Biochemist: The target is a tetratricopeptide repeat protein from Reichenbachiella, possibly just one domain of it, and the binder is a nanobody.

Target sequence: MEKGSVTKFDKIEDLSIDSADFPDDLVTENLASILEEQENYEKAISMYDKLILKNPEKKTYFASQIEKLKKLI

Starting nanobody: QVQLVESGGGLVQAGGSLRLSCAASGFTDSIYYAHWYRQAPGKEREWVAAINTRSGSTHYADSVKGRFTISRDNAKNTVYLQMNSLKPEDTAVYYCNVLARFGGSPPGDYWGQGTQVTVSS

Predicted complex (target, then binder):
Amino acid sequence: MEKGSVTKFDKIEDLSIDSADFPDDLVTENLASILEEQENYEKAISMYDKLILKNPEKKTYFASQIEKLKKLI
Amino acid sequence: QVQLVESGGGLVQAGGSLRLSCAASGFTDSIYYAHWYRQAPGKEREWVAAINTRSGSTHYADSVKGRFTISRDNAKNTVYLQMNSLKPEDTAVYYCNVLARFGGSPPGDYWGQGTQVTVSS
Repeated sequence: MEKGSVTKFDKIEDLSIDSADFPDDLVTENLASILEEQENYEKAISMYDKLILKNPEKKTYFASQIEKLKKLI
Repeated sequence: QVQLVESGGGLVQAGGSLRLSCAASGFTDSIYYAHWYRQAPGKEREWVAAINTRSGSTHYADSVKGRFTISRDNAKNTVYLQMNSLKPEDTAVYYCNVLARFGGSPPGDYWGQGTQVTVSS
């Protein structure tokens, strides 16, 4: 898979604007943190929601992140 | 006040099927996420399956994919684990775990007491 050399914030937002459904291999804590830093709280919540299912070892932590983010919306 | 009651365990021959139920009562809100775990004698507890009760999204451990199905009935506040093509290695006490609560405080884990599943050859 080859990405274009130019990845602007606007283009990334356009590609993901209508998708809360991330491919399973993109569901990570790091991406959830990035979405939160971008103040994209709905998508960050969606990411943590999937992480609860995929990484149940940390499910309580992820659930607390969802609670925190819901208060910011 | 919150109770989780597992049922449906028992003795079954290899290749057989069982359906486990986890009935939740005493919650003020619906359960949000449910998991099944199992623990065989002398082993650490192992995660088996998970469901988001709102969306219906599911996830499974590799050892059970294609054989087990987690589901829910939100009207009954109950989660199920359909276990097909059972193997002796599936012998364990099966535990229901739910995450409940949103809104201000850390979410809490709730556990049932477990139901024994024994698969004989």

Where is the site?

Structural biologist: On a mostly helical surface, where the target's I52, L53 and A63 lie among charged residues such as D49, K59 and E67. Numbering is sequential along each chain, without an antibody scheme. All structures and binding outcomes here come from computation, not experiment.

Biochemist: What does S57R do in the nanobody's CDR2?

Structural biologist: Predicted binding is unchanged, so we keep the starting design. Serine grazes the target's L53. Arginine packs against L53 and K50, but sharing K50's positive charge may cancel the benefit.

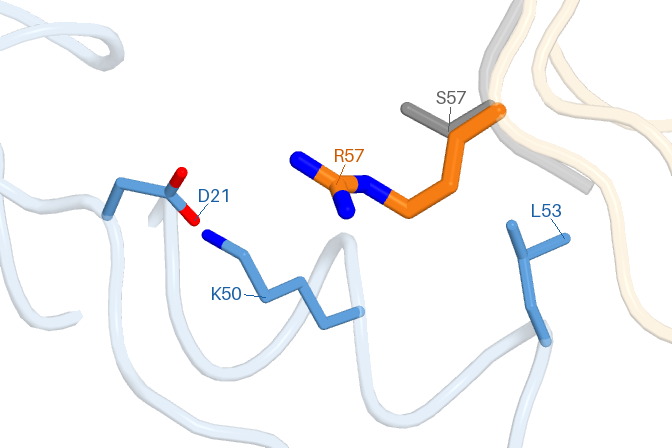
S57R near the target's D21, K50 and L53, with the old side chain gray, the new one orange and target residues blue. Only one of the repeated predictions is pictured each time, with dashes for its possible hydrogen bonds; the description keeps to bonds found in a majority of the models.

Biochemist: And Y32K, in CDR1?

Structural biologist: It is predicted to bind better and becomes the working design. The contacts don't explain why: tyrosine has no steady partner, lysine sits near the target's like-charged K70, and the binder's H35 loses its packing on I52.

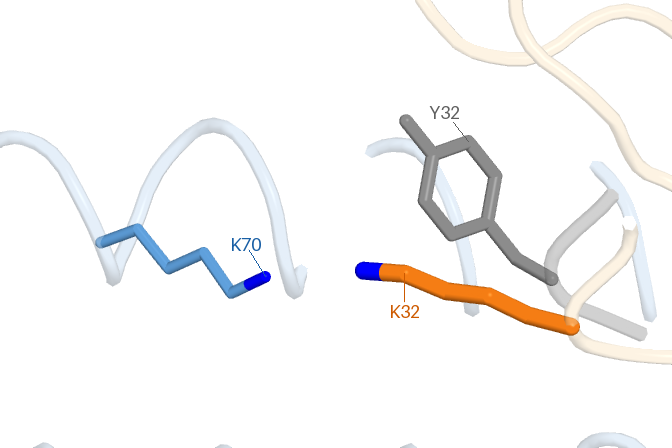
Y32K beside the target's K70.

Biochemist: What about R101L in CDR3?

Structural biologist: Predicted binding is greatly improved, and this mutant becomes the working design. Arginine's salt bridge to the target's E67 gives way to leucine packing on A63, I66 and E67. The binder's G103 also gains a backbone hydrogen bond to E67. Nonpolar packing seems worth more here than a charge pair competing with water.

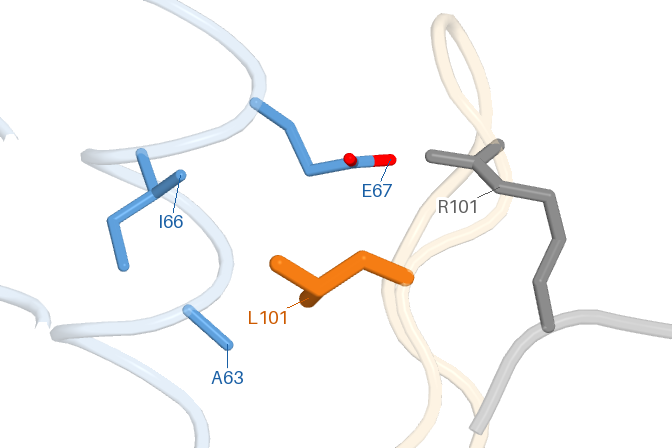
R101L near the target's A63, I66 and E67, with the old binder overlaid on the new pose.

Biochemist: How does Y33H fare in CDR1?

Structural biologist: Predicted binding is reduced, so tyrosine stays. Both residues hydrogen-bond to the target's D49 and pack on I52 and L53, but histidine loses the packing on D49. Its smaller ring probably covers this patch less well.

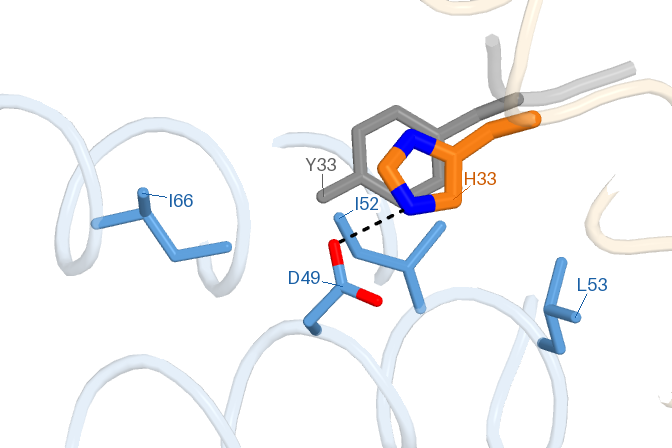
Y33H with the target's D49, I52, L53 and I66.

Biochemist: And L101A?

Structural biologist: That is predicted to bind much worse. Alanine only brushes the target's E67, giving up leucine's packing, and the binder's G103 loses its hydrogen bond. Being nonpolar is apparently insufficient without reach.

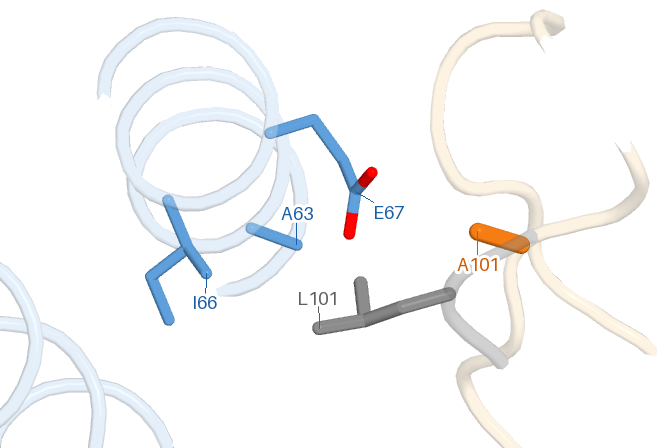
L101A facing the target's A63, I66 and E67.

Biochemist: What happens with N97E, at the base of CDR3?

Structural biologist: Predicted binding is about the same, and the change isn't kept. Asparagine hardly meets the target's K59, whereas glutamate packs against it and forms a salt bridge. The cost of stripping water from the charges may offset that.

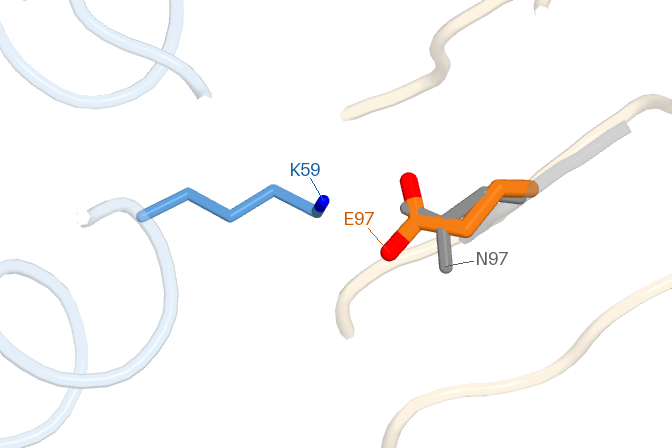
N97E beside the target's K59.

Biochemist: What about I51V in CDR2 together with N97D?

Structural biologist: Predicted binding is sharply reduced. Valine, like isoleucine, just skims the target's L53. Aspartate gains a salt bridge to K59, but the binder's G103 loses its bond to E67. Neither change can be blamed individually.

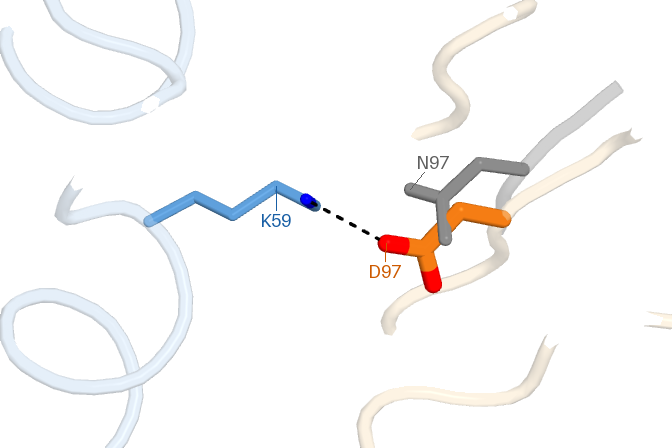
N97D beside the target's K59.

Biochemist: And L101G?

Structural biologist: It is predicted to bind far worse. Glycine keeps none of leucine's steady contacts, and the binder's G103 bond goes too, although its P107 now packs on the target's E67. Leucine may both cover the helix and steady the loop.

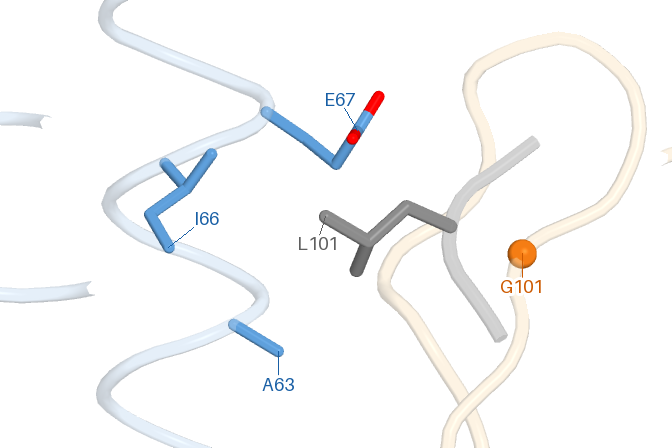
L101G facing the target's A63, I66 and E67.

Biochemist: How about H59D in CDR2 with P107F in CDR3?

Structural biologist: The pair is predicted to bind worse. Aspartate keeps histidine's packing on the target's L53 but loses K54. Phenylalanine adds T60 to proline's contacts with A63 and S64. The binder's F102 and D109 gain contacts, while its G103 bond is lost. The two changes' effects can't be separated.

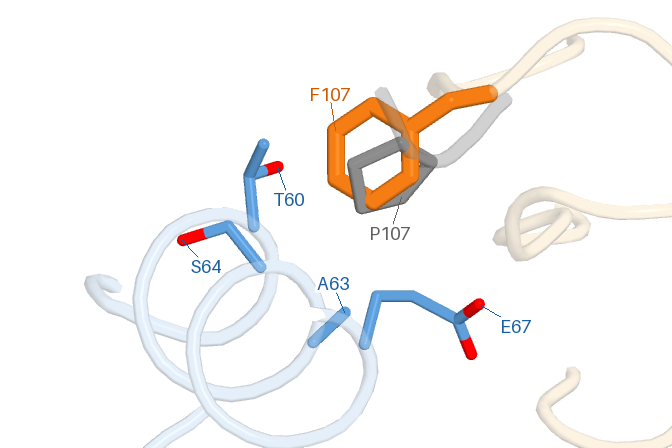
P107F with the target's T60, A63, S64 and E67.

Biochemist: What do Y33W and CDR2's N52K do together?

Structural biologist: Predicted binding is greatly reduced, and no reliable arrangement of the complex emerges. Both original residues hydrogen-bond to the target's D49 and pack on L53. Larger replacements might crowd that spot, but either could be responsible.

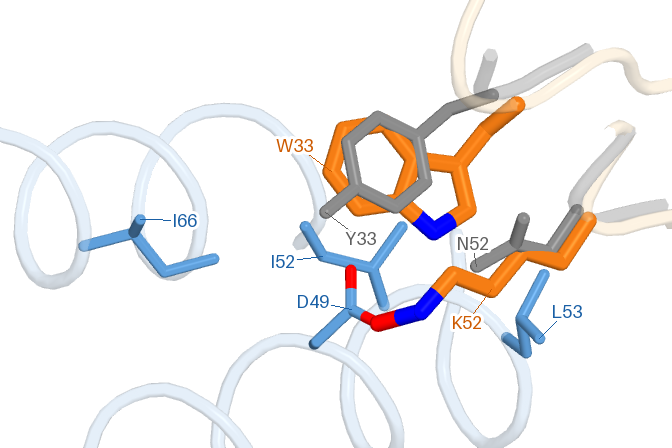
Y33W and N52K near the target's D49, I52, L53 and I66.

Biochemist: And H59W?

Structural biologist: This mutant is predicted to bind worse. Tryptophan keeps histidine's packing on the target's L53 and K54 and reaches D24, but the binder's N52 loses contact with L53. The bulkier ring may disturb nearby packing.

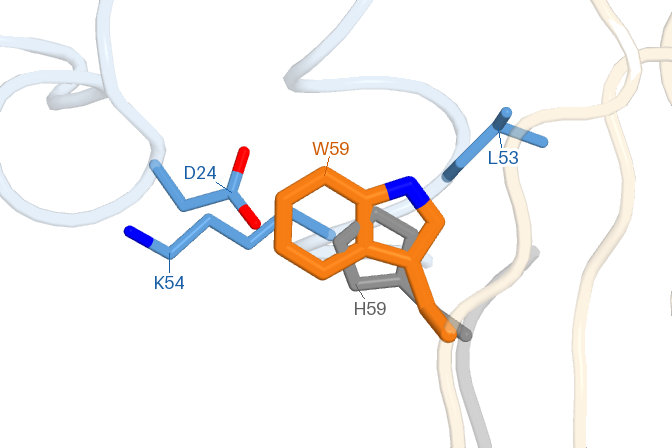
H59W with the target's D24, L53 and K54.

Biochemist: What about Y33V?

Structural biologist: Predicted binding is strongly reduced, and the nanobody's placement becomes uncertain. Valine cannot make tyrosine's hydrogen bond to the target's D49, and is probably too short to cover I52 and L53.

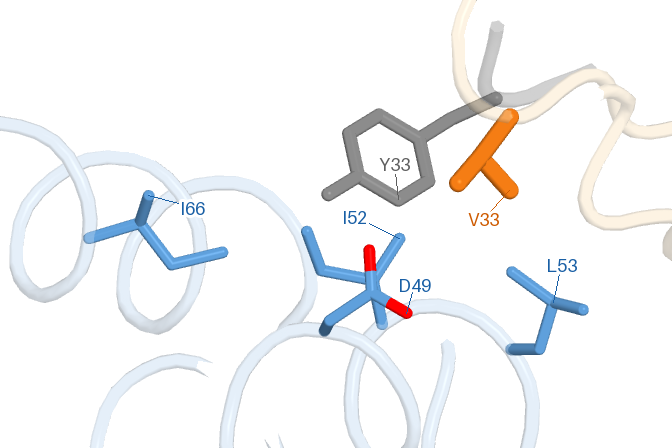
Y33V overlaid on the earlier pose, near the target's D49, I52, L53 and I66.

Biochemist: And N52D with L99R in CDR3?

Structural biologist: They are predicted to bind much worse, with no trustworthy model of the complex. Aspartate would put negative charge where asparagine bonds to the target's D49. Arginine would put positive charge where leucine packs on I52, K59 and A63. Either could cause repulsion.

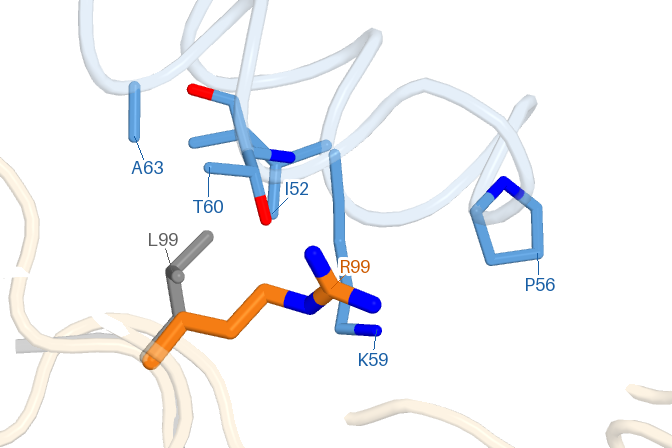
L99R overlaid on the earlier pose, near the target's I52, P56, K59, T60 and A63.

Biochemist: How does Y33N with L101E fare?

Structural biologist: Predicted binding is heavily reduced, and the binding geometry is unresolved. Asparagine lacks the ring that packs on the target's D49, I52 and L53, while glutamate would bring like charge toward E67 in place of leucine's packing. Both may contribute.

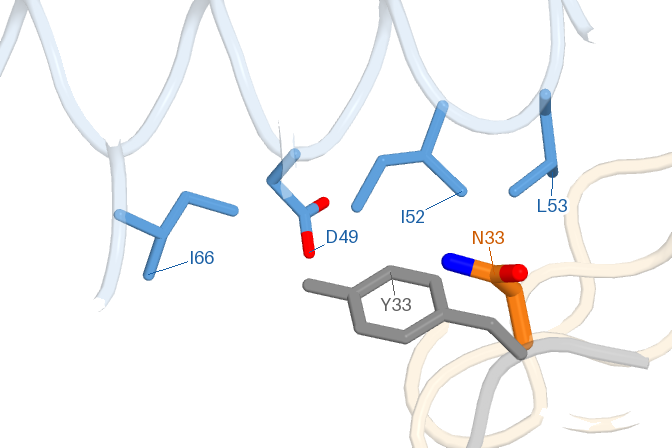
Y33N overlaid on the earlier pose, near the target's D49, I52, L53 and I66.

Biochemist: What does F102K do in CDR3?

Structural biologist: It is predicted to bind worse. Phenylalanine scarcely contacts the target's E67, whereas lysine makes a backbone hydrogen bond to it, and the binder's D109 gains a bond to T60. Those gains leave the decline unexplained.

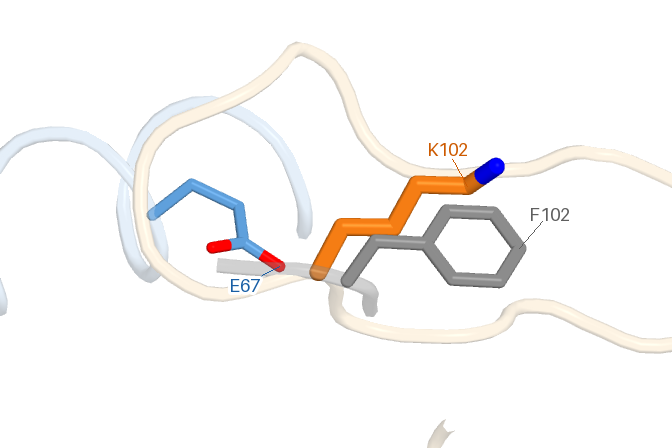
F102K beside the target's E67.

Biochemist: And Y33F?

Structural biologist: Predicted binding is reduced. The ring still packs on the target's D49 and I52, but loses L53 and, lacking a hydroxyl, the hydrogen bond to D49. The binder's N52 loses its D49 bond too. Together with histidine's result, this suggests both ring size and hydrogen bonding matter.

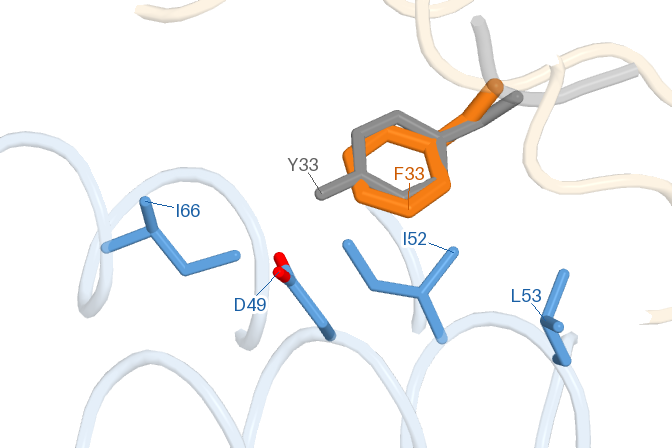
Y33F with the target's D49, I52, L53 and I66.

Biochemist: What about S57R with D109E in CDR3?

Structural biologist: Predicted binding is improved, making this the working design. Arginine again packs on the target's K50 and L53, and now forms a salt bridge with D21. Aspartate only grazes K59 and T60, but the longer glutamate pairs with K59 and packs on T60. Meanwhile, the binder's K32 loses a salt bridge it has in the previous working design, to D49, and its N52 leaves L53. S57R alone is neutral, but on a different background, so D109E can't take sole credit.

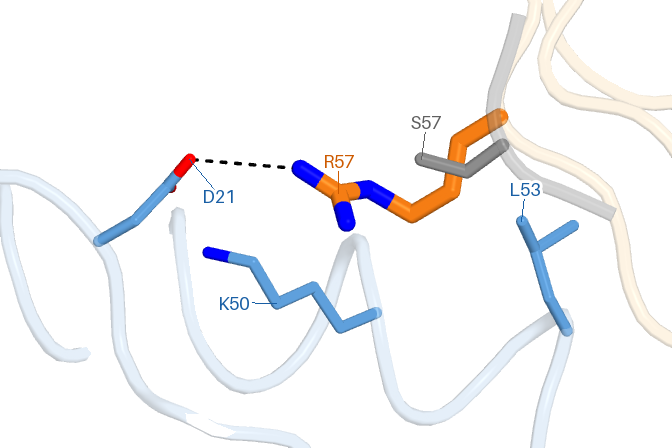
S57R near the target's D21, K50 and L53.

Biochemist: And R57Q with S105N in CDR3?

Structural biologist: This is predicted to bind worse. Glutamine loses the salt bridge to the target's D21 and only brushes K50 and L53, although the binder's N52 regains L53. Asparagine loses serine's backbone hydrogen bond to E67. Either loss could matter.

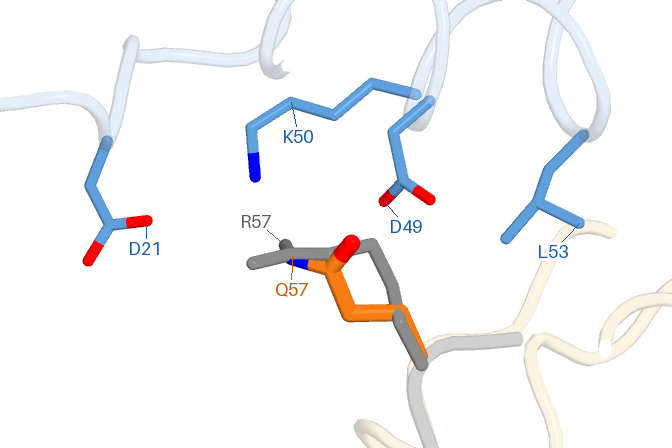
R57Q near the target's D21, D49, K50 and L53.

Biochemist: What does A50Y do in CDR2?

Structural biologist: Predicted binding is drastically reduced, with no dependable placement on the target. Alanine already packs against the target's L53, so there is probably no room for a ring.

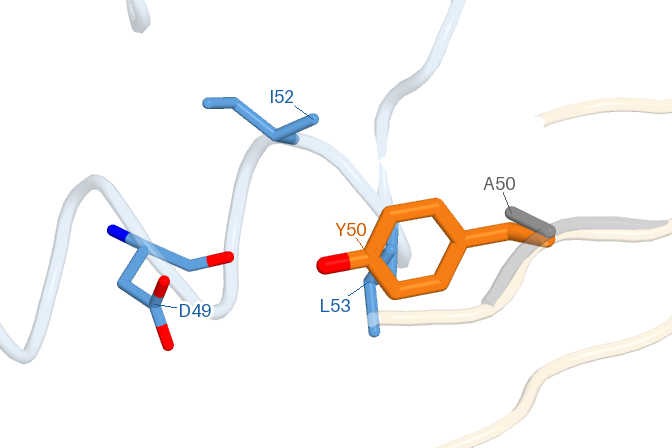
A50Y overlaid on the earlier pose, near the target's D49, I52 and L53.

Biochemist: Which design is best overall?

Structural biologist: The one carrying Y32K, S57R, R101L and D109E. It is predicted to bind far better than the start, with moderate confidence in the modelled interface.

Final nanobody: QVQLVESGGGLVQAGGSLRLSCAASGFTDSIKYAHWYRQAPGKEREWVAAINTRSGRTHYADSVKGRFTISRDNAKNTVYLQMNSLKPEDTAVYYCNVLALFGGSPPGEYWGQGTQVTVSS

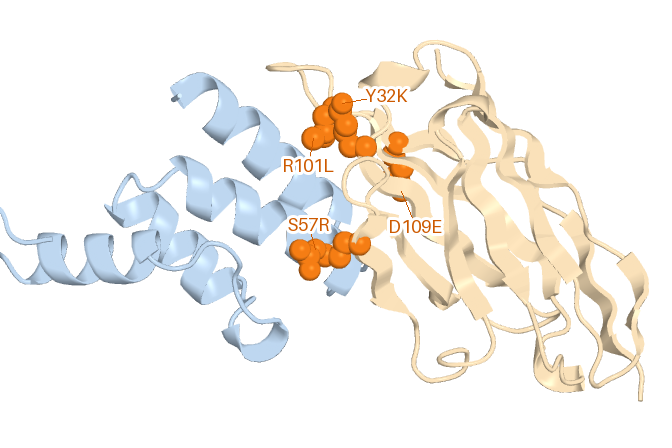
The final complex, with the target pale blue, the binder pale orange and side chains differing from the start as orange spheres.

Biochemist: So what does this target want from a binder?

Structural biologist: The predictions favor leucine at binder position 101, covering the target's A63 and E67, while the CDR3 backbone from 103 to 105 hydrogen-bonds to E67. They favor tyrosine at 33, which packs on I52 and, alongside the binder's N52, bonds to D49. Against the target's L53, they prefer alanine at 50 and histidine at 59.

Arginine at 57 and glutamate at 109 are favored as a pair, reaching the target's D21 and K59, which also contacts the binder's Y37 and L99. Lysine at 32 is favored for unclear reasons.

The predictions argue against shrinking 101, replacing the tyrosine at 33, enlarging 50 or 59, putting lysine at 102, and probably placing like charges beside the target's D49, K59 or E67. An added salt bridge alone does not guarantee better predicted binding.